# A nanobody against a Brevundimonas TonB C-terminal domain-containing protein

Our target is a TonB C-terminal domain-containing protein from Brevundimonas, possibly just one domain of it: MAALGAQVTPNWNLNCDMPGMDDLVIRVTVRLSADGQIIGTPRLQDTRNDPTWRAASEAMLRALRATSPFTVPDGFQAQEVPFRFETKRQCGNR

Our starting nanobody, numbered sequentially like the target: DVQLVESGGGLVQPGGSLRLSCAASGDTSGLGGMGWYRQAPGKQRELVATITINGRTNYADSVKGRFTISRDNAKNTVYLQMNSLRPEDTAVYYCNATAWDSSYYVYAYWGQGTLVTVSS

All structures here are computer models, and every binding effect is predicted from them rather than measured.

## 1. T52S+Y105L

We begin with binder T52 in CDR2, which brushes target residues A66 through P69, and Y105 in CDR3, which grazes target T41. With T52S+Y105L, predicted affinity decreases. No reliable binding pose emerges, and we cannot tell which substitution is responsible.

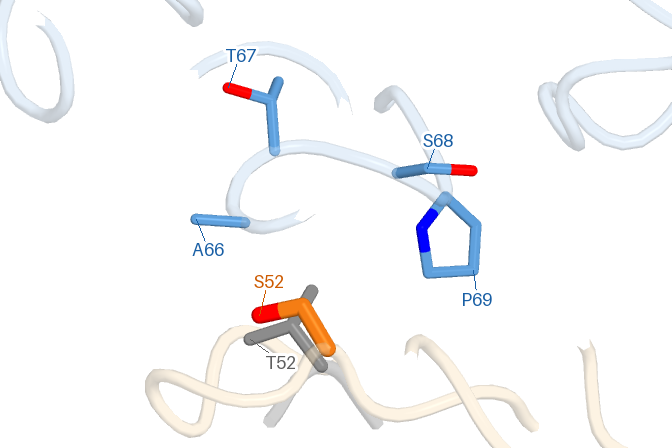
T52S beside target A66, T67, S68 and P69, with the old side chain gray, the new one orange and target residues blue. Only one of the repeated predictions is pictured each time, with dashes for its possible hydrogen bonds; the text follows the consensus of the predictions, so the two can differ.

## 2. G33I

Binder G33, in CDR1, lightly touches target S68 and P69. G33I is predicted to impair binding. Its placement is uncertain; perhaps a branched side chain cannot fit where glycine has none.

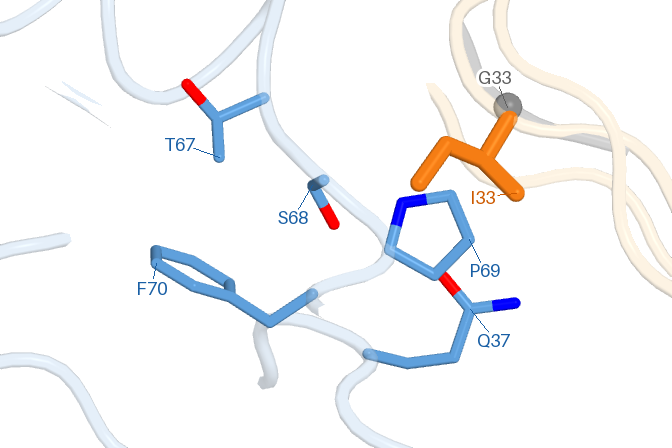
G33I overlaid on the earlier pose, near target S68 and P69.

## 3. I51M+N96T

Binder I51 skims target P69, while N96 in CDR3 hydrogen-bonds to target Q37. I51M+N96T scores below the running best, without a dependable pose. Threonine may be too short to reach Q37, though methionine could also be responsible.

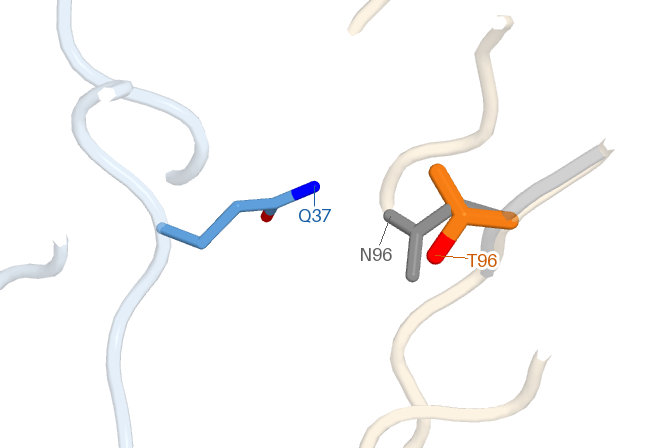
N96T overlaid on the earlier pose, with target Q37.

## 4. G33D

Back at binder G33, beside target S68 and P69, we try G33D. The modelled interaction gets weaker, and the pose is again unresolved. A charged side chain fares like the hydrophobic one, suggesting a shortage of space.

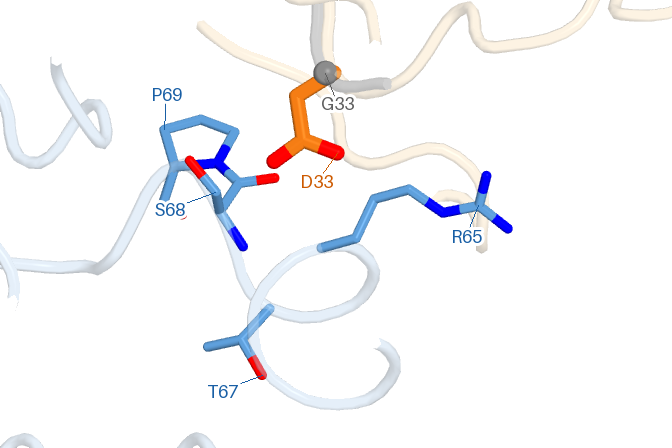
G33D overlaid on the earlier pose, near target T67, S68 and P69.

## 5. T98M

Binder T98, in CDR3, makes glancing contact with target Q37. For T98M, predicted affinity is lower. We have no trustworthy pose, but the longer side chain might crowd Q37, the partner of binder N96.

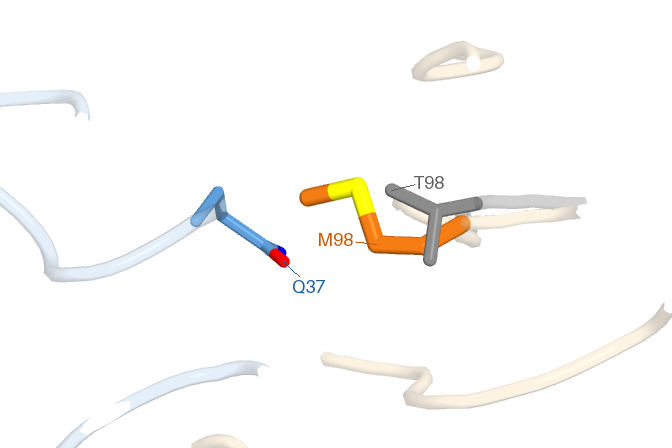
T98M overlaid on the earlier pose, with target Q37.

## 6. R56P+Y104L

Binder R56 hydrogen-bonds to target T71 and the backbone of T67 and P69, while Y104 rests against target L61 and R62. R56P+Y104L is predicted to impair binding and finds no convincing placement. Proline cannot donate arginine's hydrogen bonds, and leucine offers less surface than tyrosine; either could matter.

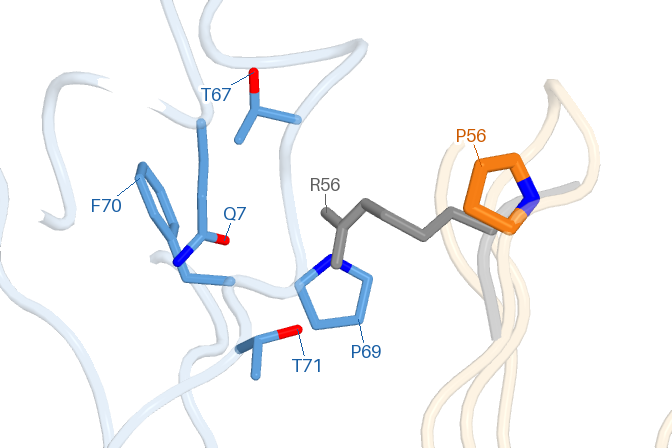
R56P overlaid on the earlier pose, near target T67, P69 and T71.

## 7. T52V+N54I

In CDR2, binder T52 brushes the target's A66–P69 stretch, and N54 just reaches target N11 and A66. With T52V+N54I, predicted affinity decreases. Two polar side chains have become hydrophobic, but without a credible pose the cause stays open.

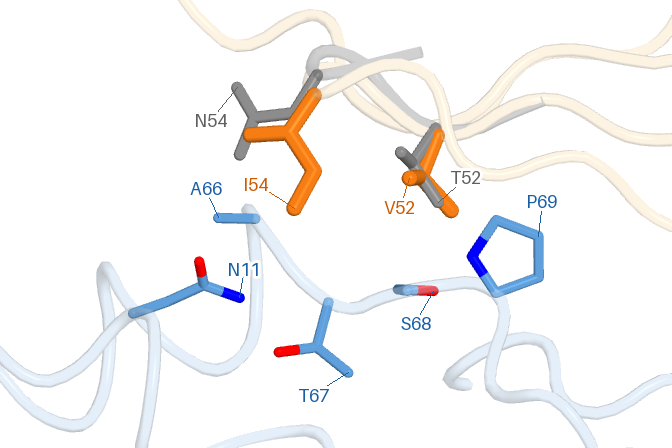
T52V+N54I beside target N11 and A66 through P69.

## 8. T52N+I53L

Now we pair T52, with its light contacts, and binder I53, which leans on target A66. For T52N+I53L, predicted affinity increases, and this becomes the running best.

N52 hydrogen-bonds to the backbone of target A66 and T67, L53 lies against R65 and A66, and binder N58 gains a hydrogen bond to target T71. Asparagine's amide plausibly suits the exposed backbone where the target's helix ends, although the two substitutions share the credit.

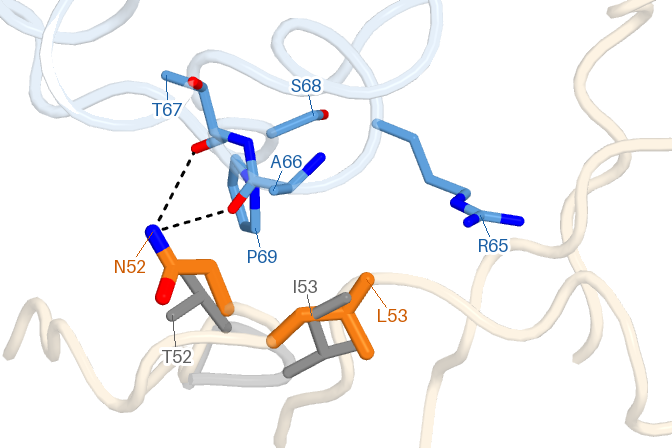
T52N+I53L beside target R65 through P69.

## 9. N58K+T98L

Binder N58 now sits against target T71 and hydrogen-bonds to it; T98 still grazes target Q37. With N58K+T98L, predicted affinity is far lower, and no reliable pose remains. Losing the T71 bond or crowding Q37 could each contribute.

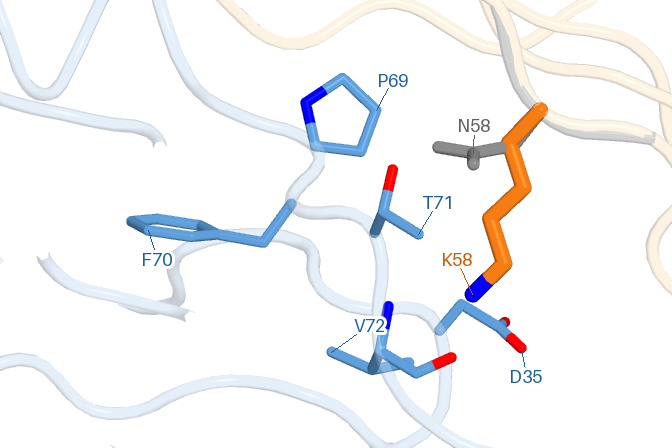
N58K overlaid on the earlier pose, near target P69, F70 and T71.

## 10. N54I

In the running best, binder N54 hydrogen-bonds to target N11. N54I is predicted to improve binding, and we carry it forward. Isoleucine only brushes N11 and A66, so the contacts do not explain the gain. The earlier loss with T52V+N54I may therefore reflect the valine, or the different neighbors.

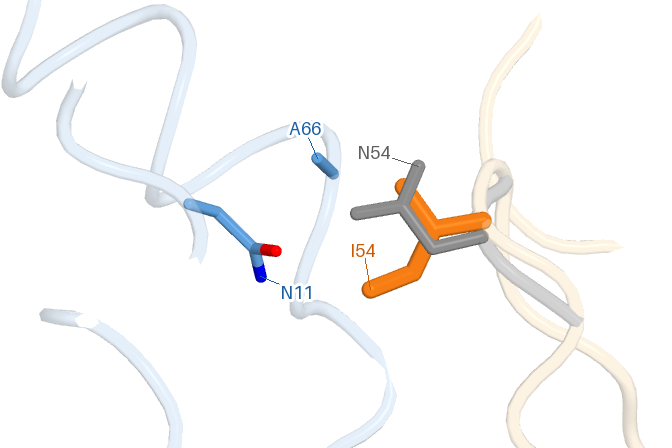
N54I beside target N11 and A66.

## 11. T98R+Y105R

Binder T98 and Y105 lightly touch target Q37 and T41, respectively. T98R+Y105R scores far below the running best. R105 still just grazes T41, while R98 presses against Q37 and binder N96 loses its hydrogen bond there. Arginine at 98 may be displacing a useful partner, though it is not tested alone.

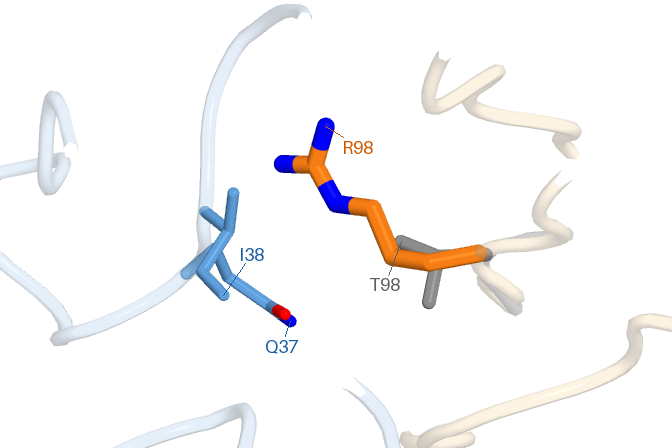
T98R beside target Q37 and I38.

## 12. G33R+S103D

Binder G33 borders target S68 and P69, and S103 in CDR3 skims target T41. With G33R+S103D, the modelled interaction gets much weaker, leaving no dependable pose. That fits a lack of room at position 33, but the aspartate may add its own cost.

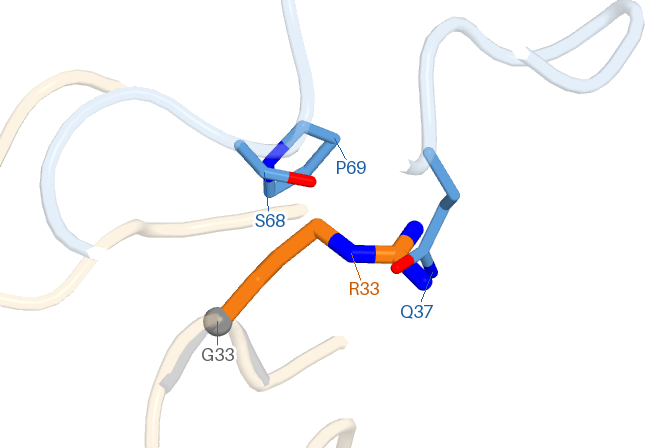
G33R overlaid on the earlier pose, near target Q37, S68 and P69.

## 13. G30K+I54L

Binder G30, in CDR1, just reaches target R65, while I54 brushes target N11 and A66. For G30K+I54L, predicted affinity is lower. Yet L54 settles against A66, and the backbone of binder L31 gains a hydrogen bond to R65, so added contacts are no guarantee. K30 grazes R65, and repulsion between their positive charges is one possible cause.

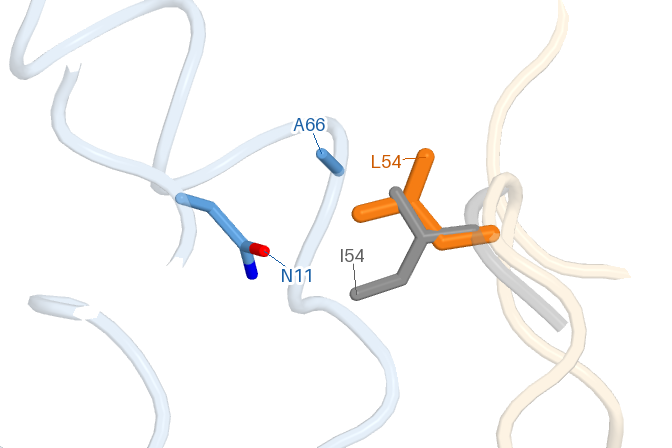
I54L beside target N11 and A66.

## 14. Y105K

We return to binder Y105, at the margin of target T41. With Y105K, predicted affinity increases, giving a new running best. Lysine touches G40 and T41 only lightly, which offers no clear explanation. Evidently the model does not need an aromatic ring here.

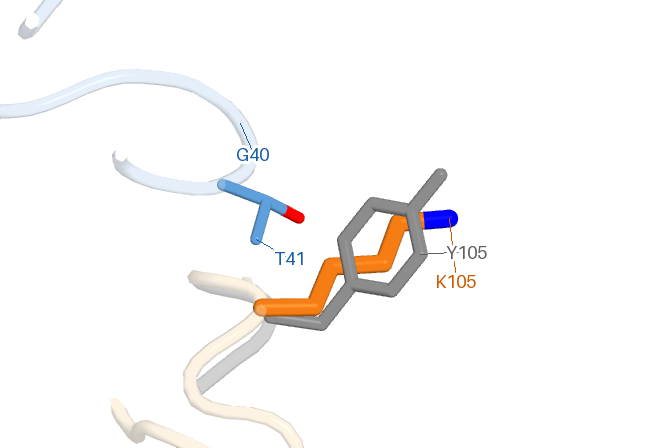
Y105K beside target G40 and T41.

## 15. N96Q

Binder N96 supplies a hydrogen bond to target Q37. N96Q leaves predicted affinity essentially unchanged, so the running best keeps asparagine. Glutamine preserves the bond, suggesting that the amide matters more than its exact reach.

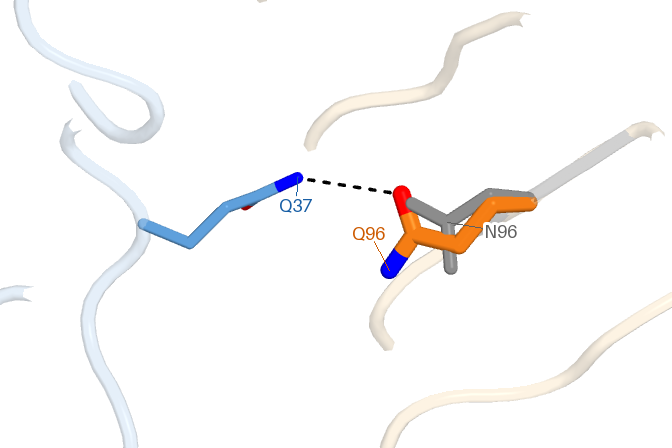
N96Q beside target Q37.

## 16. T50S+A99S

Binder T50, in CDR2, rests on target P69, while A99 in CDR3 has no consistent target contact. T50S+A99S is predicted to improve binding, and we keep both. S50 touches P69 more lightly, and S99 still has no regular partner. The contacts leave the gain unexplained, and neither serine can be credited alone.

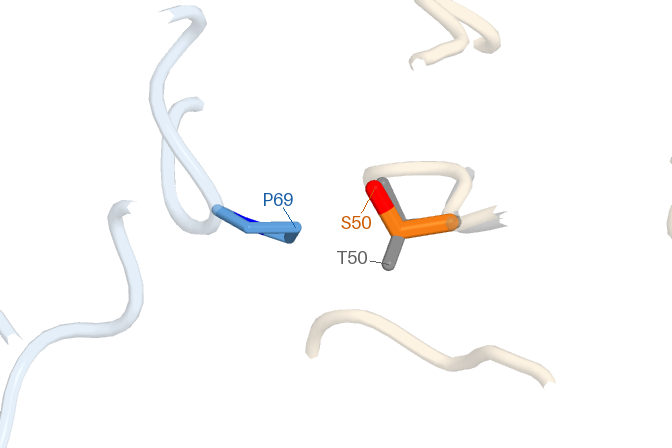
T50S beside target P69.

## What this target wants

The overall best design carries T50S+T52N+I53L+N54I+A99S+Y105K. Its modelled interface is confident, and its predicted affinity is far higher than at the start.

Its sequence: DVQLVESGGGLVQPGGSLRLSCAASGDTSGLGGMGWYRQAPGKQRELVASINLIGRTNYADSVKGRFTISRDNAKNTVYLQMNSLRPEDTAVYYCNATSWDSSYKVYAYWGQGTLVTVSS

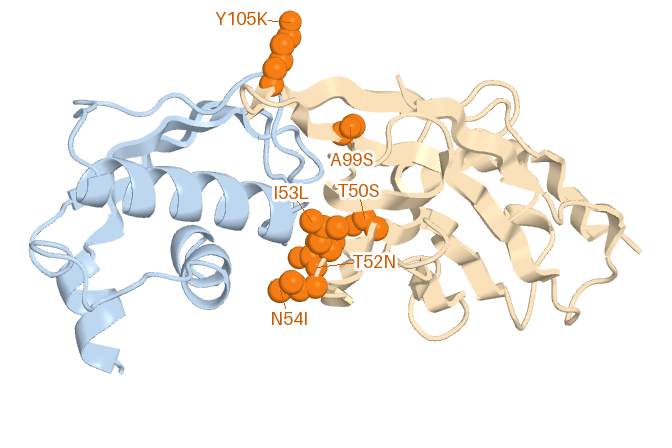
The final complex, with the target pale blue, the binder pale orange and side chains that differ from the start as orange spheres.

In CDR2, the predictions favor hydrogen-bonding side chains alongside hydrophobic ones. Binder N52 bonds to the backbone of target A66 and T67, R56 to Q7 and T71, and N58 to T71. Between them, binder L53 covers target R65 and A66, and I54 now lies against N11.

In CDR3, they favor an amide at position 96 for target Q37. Binder W100, never varied, lays its large ring against target I38, P42, L64 and R65, while Y104 meets L61 and V106 pairs backbone to backbone with G40. Elsewhere, binder Y37 and L47 engage target D35, and the backbone of S29 bonds to target R65. At the edges, the predictions favor lysine at binder position 105, and serines at 50 and 99 as a pair.

Finally, the predictions argue against adding a side chain at binder G33, enlarging T98, or giving up the hydrogen bonds of R56, N58 and N96, though the evidence for those bonds comes from paired substitutions. A position that hardly contacts the target may still have no room to grow.